The surface this binder covers lies near the N-terminus of a DUF806 family protein from Lactobacillus. It takes in one face of a helix, a short strand and the loops around them, and mixes hydrophobic and charged side chains.

Target sequence: MISPPITEVYKLIAKQDYDWLDLLASGNKAPDATGKYTSILIQNADETPDGIRNNRSTLIRFRIEIQIFFKKGFSQNIYEKRQVIEDLLQDDGWILSDERPPVPDPKTQQTFMTIYFIKNYRRK

Starting minibinder, 84 residues: SLSAAEQEATARVVLRLIERGDSSFERILKGLSEESLIEVQRGVVARGSLKVSRKLQAFLAEEYGENEEVMDAFTDAQEEVVAQ

Predicted complex (target, then binder):
Amino acid sequence: MISPPITEVYKLIAKQDYDWLDLLASGNKAPDATGKYTSILIQNADETPDGIRNNRSTLIRFRIEIQIFFKKGFSQNIYEKRQVIEDLLQDDGWILSDERPPVPDPKTQQTFMTIYFIKNYRRK
Amino acid sequence: SLSAAEQEATARVVLRLIERGDSSFERILKGLSEESLIEVQRGVVARGSLKVSRKLQAFLAEEYGENEEVMDAFTDAQEEVVAQ
Repeated sequence: MISPPITEVYKLIAKQDYDWLDLLASGNKAPDATGKYTSILIQNADETPDGIRNNRSTLIRFRIEIQIFFKKGFSQNIYEKRQVIEDLLQDDGWILSDERPPVPDPKTQQTFMTIYFIKNYRRK
Repeated sequence: SLSAAEQEATARVVLRLIERGDSSFERILKGLSEESLIEVQRGVVARGSLKVSRKLQAFLAEEYGENEEVMDAFTDAQEEVVAQ
């Protein structure tokens, strides 16, 4: 049985005891509207058929989006924290497919970083 | 199934065990009905620090990660705390 990919990534990050991370969430909902907390949001970004053999798809490629929102006044190296998350997922077989420069969130003025990962799962 | 008073008392015990780093809180939570677990976790999140909530979250994700009702209840409780 294939577990949903967001649940896999959620479990993986939830196990980490990062002292710099306050909140972890998945889905379409931002975990903090105030900018007071460092948070990670995990979203399903895309699902694409793959592994075509004999006119049948044998794989499904999931693309997930991870956004890291740094609390206002975050004093640590944000690129180091991005690397920590990238290493974690790559060690679990996710392929880094895109990373975007840090930008301010227009709503909260938090700096956030966005990264994308892909992984193939076998169709049942 | 636990009464509301028993649920509140259980939440306080679970909170204290998490604060001490005592993993026996996991056995207590696994012994609860889903209804009681949802109320107990709400009590822990409401009373504990964000660090406590993160440790509870890790346990819930591992043991109940496929249970939408349990995980949604955790998210709702945490959102309520951070909105204050």

Every structure and outcome here is computed, and none comes from a binding measurement. Each trial makes substitutions in the baseline, the best binder so far, which at first is the starting design.

Trial 1. What does E66Q + Q78W do?

Result: It is predicted to diminish binding greatly. In the baseline, loop residue Glu66 grazes the target's Ser3 and Thr7, and Gln78 in helix 5 rests against the target's Leu23. The variant cannot be placed reliably. Tryptophan may be too bulky, though the lost charge could also matter.

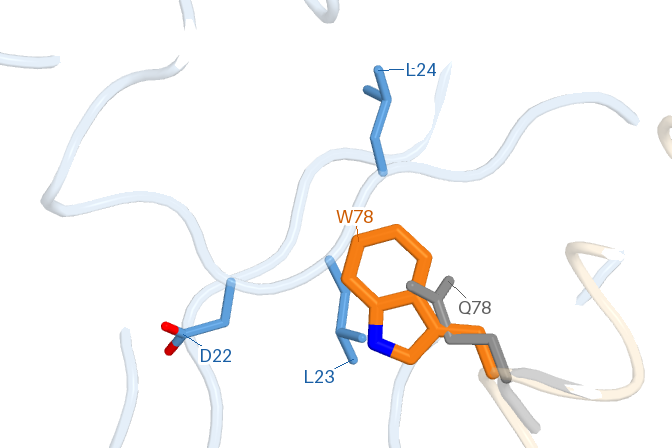
Q78W near target Asp22, Leu23 and Leu24, with the old side chain gray, the new one orange and target residues blue. The close-ups each come from a single predicted structure, whose polar contacts are dashed; a bond that most other predictions lack is treated as absent in the text.

Trial 2. How does Q57I + A61S + F74Y fare?

Result: Predicted binding diminishes sharply, and no dependable pose emerges. In helix 4, Gln57 normally hydrogen-bonds to the target's Tyr10 and Leu24 backbone, which isoleucine's side chain cannot do. Ala61 lies against target Tyr10 and Lys11, and Phe74 skims that tyrosine; adding hydroxyls to both may also be costly.

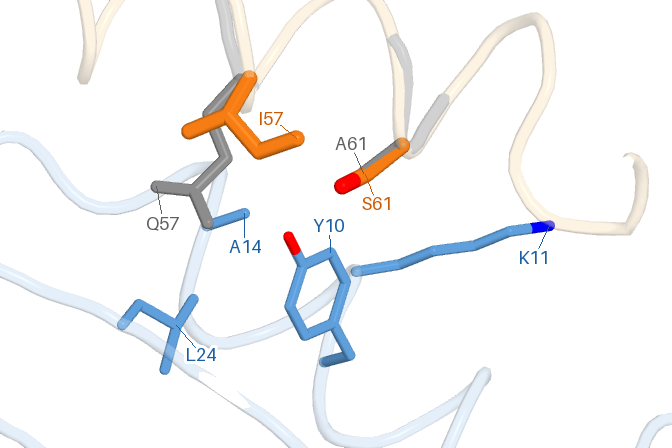
Q57I + A61S overlaid on the baseline pose, with target Tyr10, Lys11, Ala14 and Leu24.

Trial 3. What follows from R54M + A61G + E66K?

Result: The set is predicted to diminish binding severely, leaving the docking uncertain. Arg54 in helix 4 donates hydrogen bonds to the backbone of target Gln16 and Leu21, and methionine has no equivalent donors. Glycine also removes Ala61's methyl group and Lys66 reverses a charge, so the cause is unresolved.

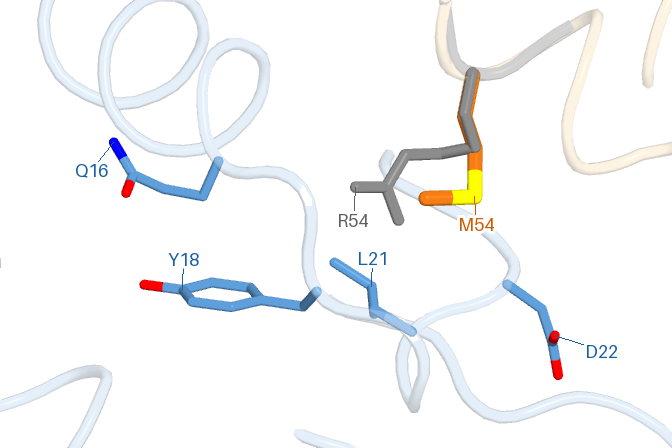
R54M overlaid on the baseline pose, with target Gln16, Tyr18, Leu21 and Asp22.

Trial 4. What is the effect of K55F + G65H?

Result: Binding is predicted to diminish greatly. Lys55 had no lasting contact, whereas Phe55 meets the target's Asp17. His65 lies against target Thr7 and Lys11, where glycine only brushed Thr7. Added contact does not explain the loss, but an aromatic ring may suit the carboxylate poorly, or the loop may need glycine's flexibility.

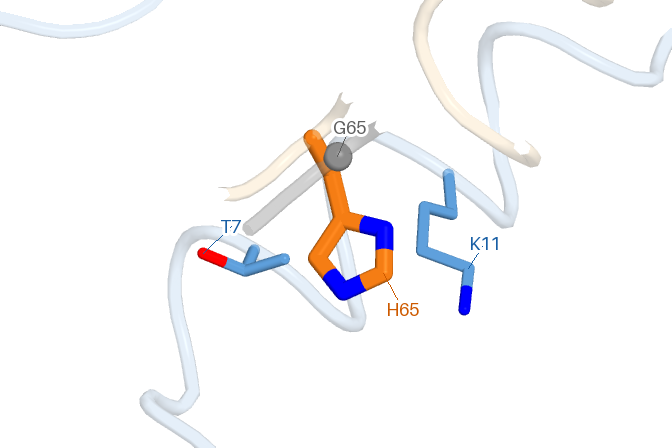
G65H beside target Thr7 and Lys11.

Trial 5. How does E34Q + D76E + E79Q compare?

Result: It is predicted to boost binding and becomes the baseline. In helix 5, Gln79 trades glutamate's contact with target Lys29 for a hydrogen bond to the target's Ala30 backbone. Glu76 loses aspartate's faint touch on that lysine, and position 34 stays off the interface. The new bond is a plausible cause, since an amide can donate where a carboxylate cannot.

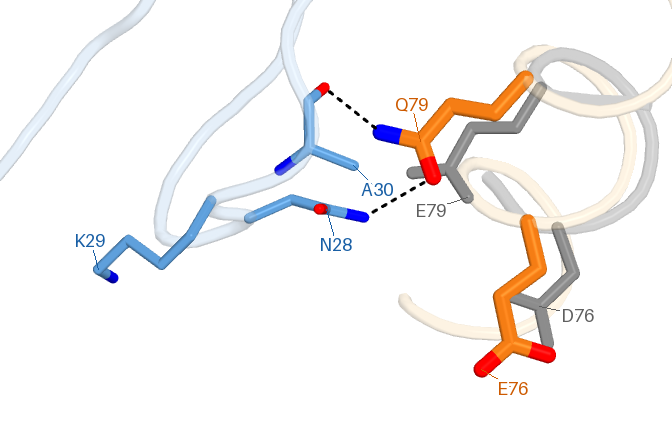
E79Q + D76E near target Asn28, Lys29 and Ala30.

Trial 6. What happens with Q57V + Q78M?

Result: Predicted binding diminishes steeply. Val57 still touches target Tyr10 but loses glutamine's hydrogen bonds and its contact with target Leu24, while Met78 scarcely reaches target Leu23. Arg54 gains a salt bridge to the target's Asp17 but loosens its hold on Gln16 and Leu21. Greater hydrophobicity seems a poor trade for well-placed amides.

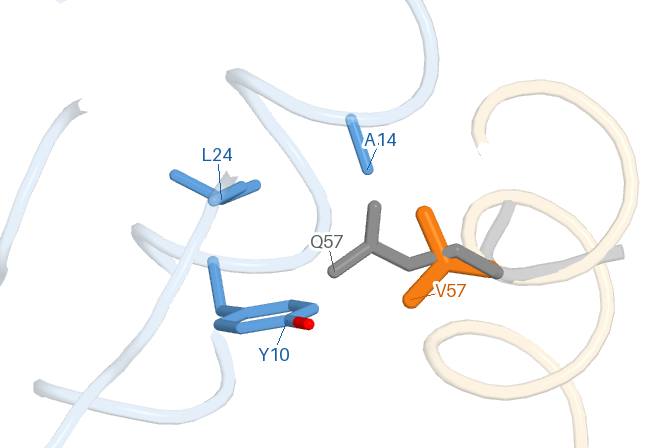
Q57V with target Tyr10, Ala14 and Leu24.

Trial 7. What comes of Q57M + A61Q?

Result: The pair is predicted to diminish binding heavily, with no trustworthy complex. Methionine approximates Gln57's length without its hydrogen-bonding amide, and Gln61 may crowd the target's Tyr10 and Lys11, where alanine fitted.

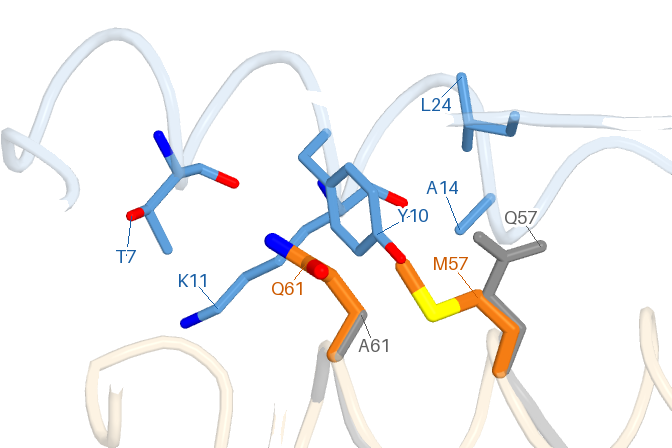
A61Q + Q57M overlaid on the baseline pose, with target Thr7, Tyr10, Lys11, Ala14 and Leu24.

Trial 8. What does T10I + T75Y do?

Result: It boosts predicted binding, and both substitutions are kept. Thr75 in helix 5 made no stable contact, but Tyr75 reaches the target's Ala25 and Lys29 and hydrogen-bonds to its Ala30 backbone. Binder Asp72 also gains a salt bridge to that lysine. Position 10 remains off the interface, so tyrosine's ring and hydroxyl are the likelier explanation.

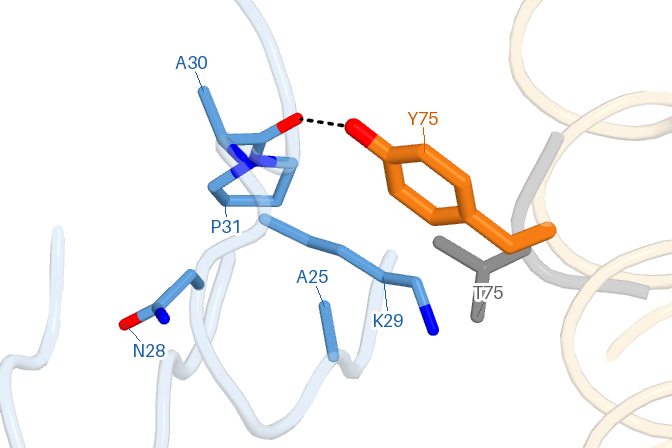
T75Y with target Ala25, Asn28, Lys29, Ala30 and Pro31.

Trial 9. How does Q57F + E66L fare?

Result: Binding is expected to diminish greatly, and the binder's position becomes unclear. Glu66 hydrogen-bonds to target Ser3 in this baseline. Neither leucine there nor phenylalanine at 57 can supply the polar bonds of the side chain it replaces.

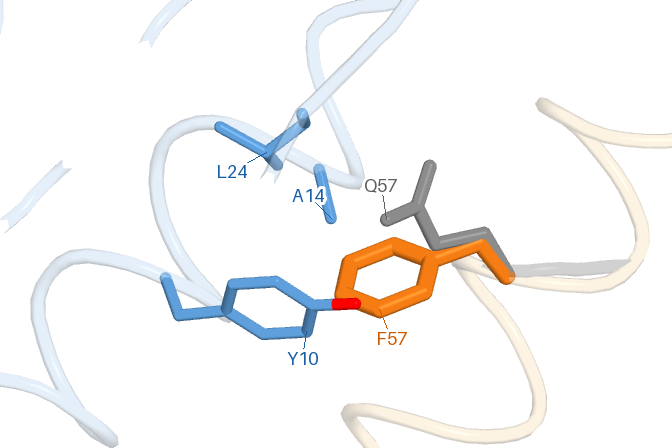
Q57F overlaid on the baseline pose, with target Tyr10, Ala14 and Leu24.

Trial 10. What is the effect of K55R + A61M?

Result: It is predicted to diminish binding sharply. Arg55 forms a salt bridge with target Asp17, which lysine only grazed, as does Arg54, and Met61 extends alanine's contacts to target Thr7. However, binder Gln57, Met71 and Tyr75 lose packing against target Leu24, Tyr10 and Ala25, respectively. The longer methionine may wedge the surfaces apart.

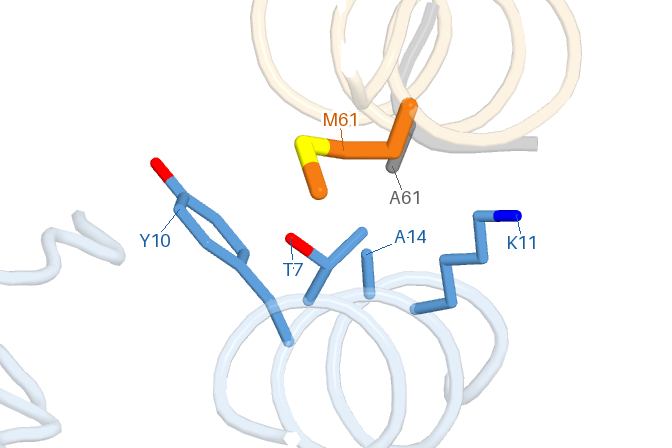
A61M with target Thr7, Tyr10, Lys11 and Ala14.

Trial 11. What follows from L50P + Y75T + V82A?

Result: Predicted binding diminishes severely, and no credible pose is found. Leu50 and Val82 both lean on the target's Tyr37, with Val82 also meeting its Leu23. Proline may disturb helix 4, alanine offers less hydrophobic surface, and threonine gives up Tyr75's reach.

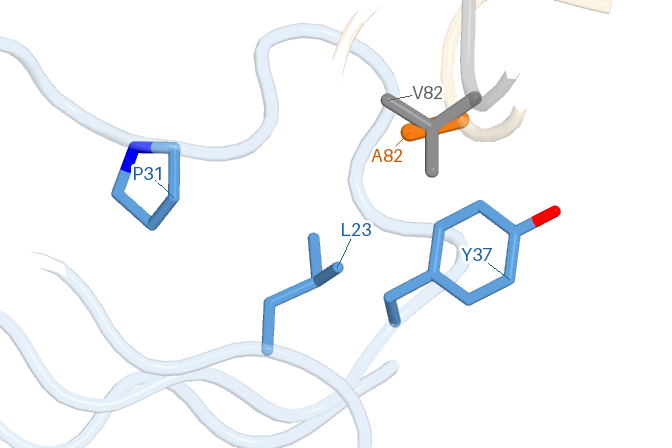
V82A with target Leu23, Pro31 and Tyr37.

Trial 12. How does R54S + Q78E compare?

Result: The pair is predicted to diminish binding greatly, without a settled docking arrangement. Serine is probably too short to replace Arg54 against target Leu21 and Asp22, and Glu78 would bring a charge beside the target's hydrophobic Leu23.

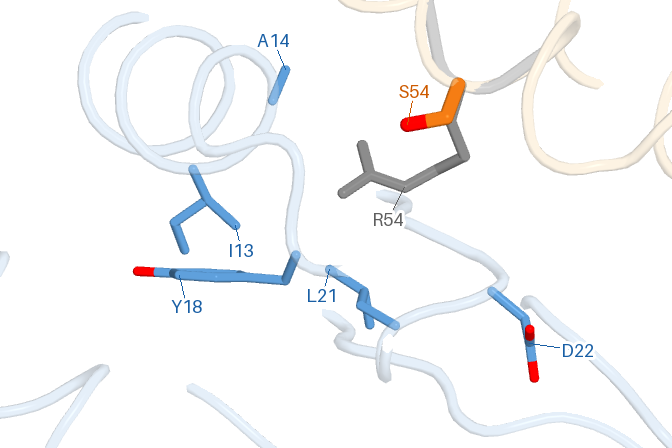
R54S overlaid on the baseline pose, with target Ile13, Ala14, Tyr18, Leu21 and Asp22.

Trial 13. What happens with L50G + Q57E + Y75F?

Result: Modelled binding diminishes steeply, and the placement is unreliable. Glycine removes Leu50's contact with target Asp22 and Tyr37, glutamate lacks Gln57's donor group, and phenylalanine lacks Tyr75's hydroxyl. Any of these could contribute.

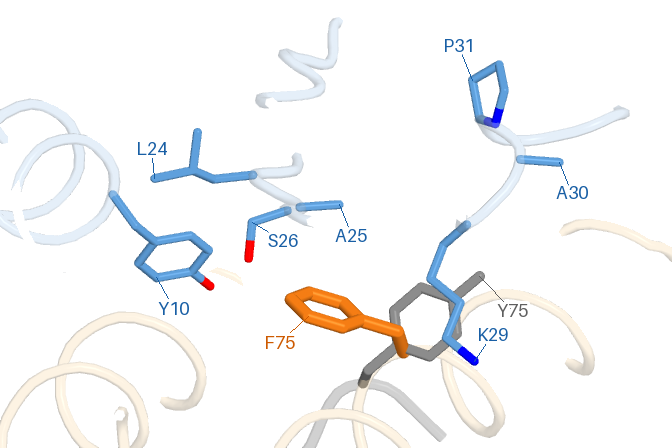
Y75F with target Tyr10, Leu24, Ala25, Ser26, Lys29, Ala30 and Pro31.

Trial 14. What comes of A61F + V82M?

Result: It is predicted to diminish binding heavily and yields no convincing complex. Both substitutions enlarge side chains that already touch the target, so crowding is plausible, at its Tyr10 and Lys11 or its Leu23 and Tyr37.

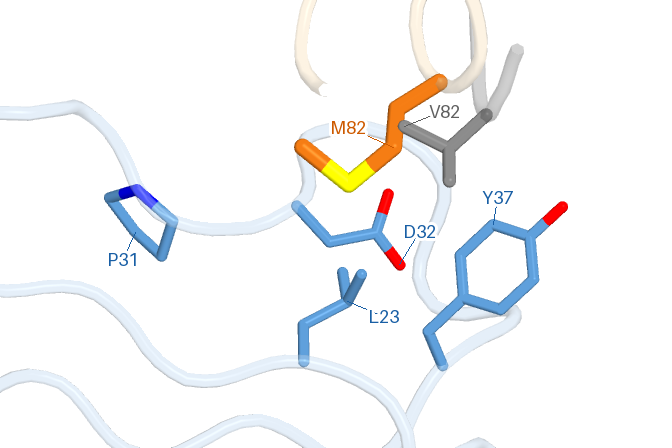
V82M with target Leu23, Pro31, Asp32 and Tyr37.

Trial 15. What does A61G + E66D do?

Result: Predicted binding diminishes sharply. Gly61 hardly meets target Tyr10 and Lys11, and the shorter Asp66 loses the bond to target Ser3, merely brushing Thr7. Arg54 slips off target Leu21 as it and Lys55 pair with target Asp17. As in trials 6 and 10, bridges to that aspartate do not rescue the design and may signal a shifted fit.

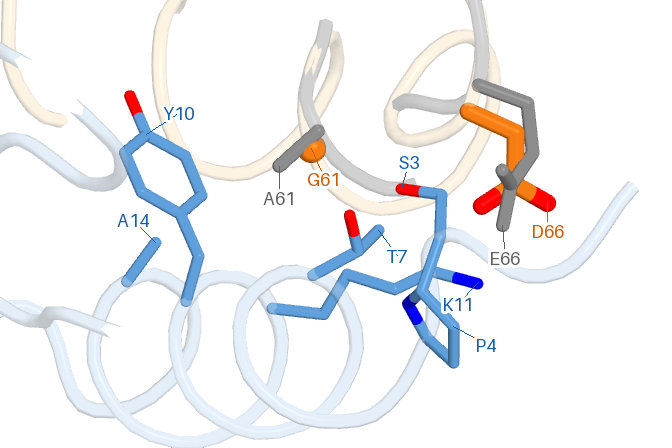
A61G + E66D with target Ser3, Pro4, Thr7, Tyr10, Lys11 and Ala14.

Trial 16. How does S36D + L50I + S53A fare?

Result: It is predicted to boost binding and becomes the baseline. Ile50 keeps leucine's contacts with target Asp22 and Tyr37, positions 36 and 53 stay off the interface, and Glu66 gains a salt bridge to target Lys11. The benefit may be indirect, perhaps with Ala53 steadying helix 4.

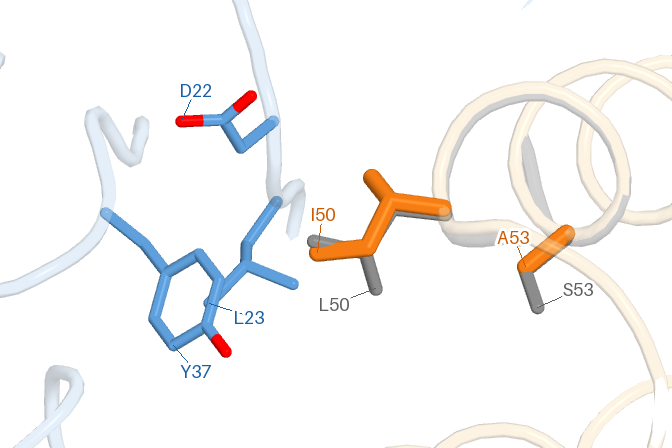
L50I + S53A near target Asp22, Leu23 and Tyr37.

Trial 17. What is the effect of I50L + K51L + E66S?

Result: Binding is predicted to diminish greatly. Leu50 keeps the same partners, but Leu51 loses lysine's hydrogen bond to the target's Asp19 backbone, and Ser66 loses glutamate's bonds to target Ser3 and Lys11. Arg54's packing against target Leu21 and Asp22 also goes. Since leucine served at 50 in earlier baselines, the polar losses are the stronger suspects.

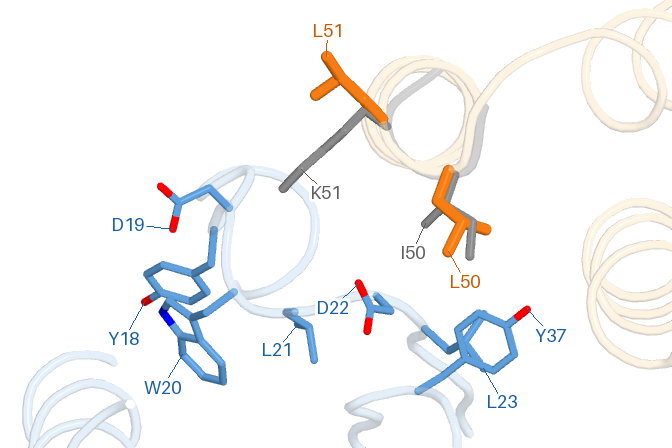
I50L + K51L with target Tyr18, Asp19, Trp20, Leu21, Asp22, Leu23 and Tyr37.

The best design overall comes from trial 16 and carries T10I + E34Q + S36D + L50I + S53A + T75Y + D76E + E79Q. Its interface is modelled with confidence, and together these substitutions are predicted to boost binding greatly over the start.

Final binder: SLSAAEQEAIARVVLRLIERGDSSFERILKGLSQEDLIEVQRGVVARGSIKVARKLQAFLAEEYGENEEVMDAFYEAQQEVVAQ

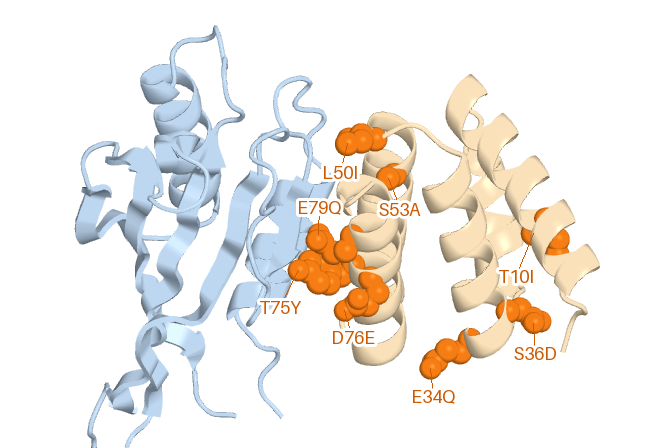
The final complex, with the target pale blue, the binder pale orange and side chains that differ from the start as orange spheres.

The substitutions came in groups, so preferences at single positions are inferences. On helix 4, the predictions favor long hydrogen-bonding side chains: Gln57 for the target's Tyr10 and Leu24 backbone, Arg54 for its Gln16 and Leu21 backbone, and Lys51 for its Asp19 backbone. Position 61 suits alanine, as every variant with a smaller, larger or more polar residue there fares far worse. In the following loop, Glu66 offers the length and charge to reach target Ser3 and Lys11.

On helix 5, the predictions favor Tyr75 against the target's Ala25, Lys29 and Ala30, with Asp72 pairing with that lysine; Gln79 is retained, though its earlier bond is absent from the final interface. Met71 covers target Tyr10 and neutral Gln78 meets target Leu23. Branched hydrophobic residues, Ile50 and Val82, suit the target's Tyr37. The predictions argue against replacing the polar anchors with hydrophobic or shorter side chains, adding bulk at 61, and pursuing salt bridges to target Asp17 at the expense of the existing fit.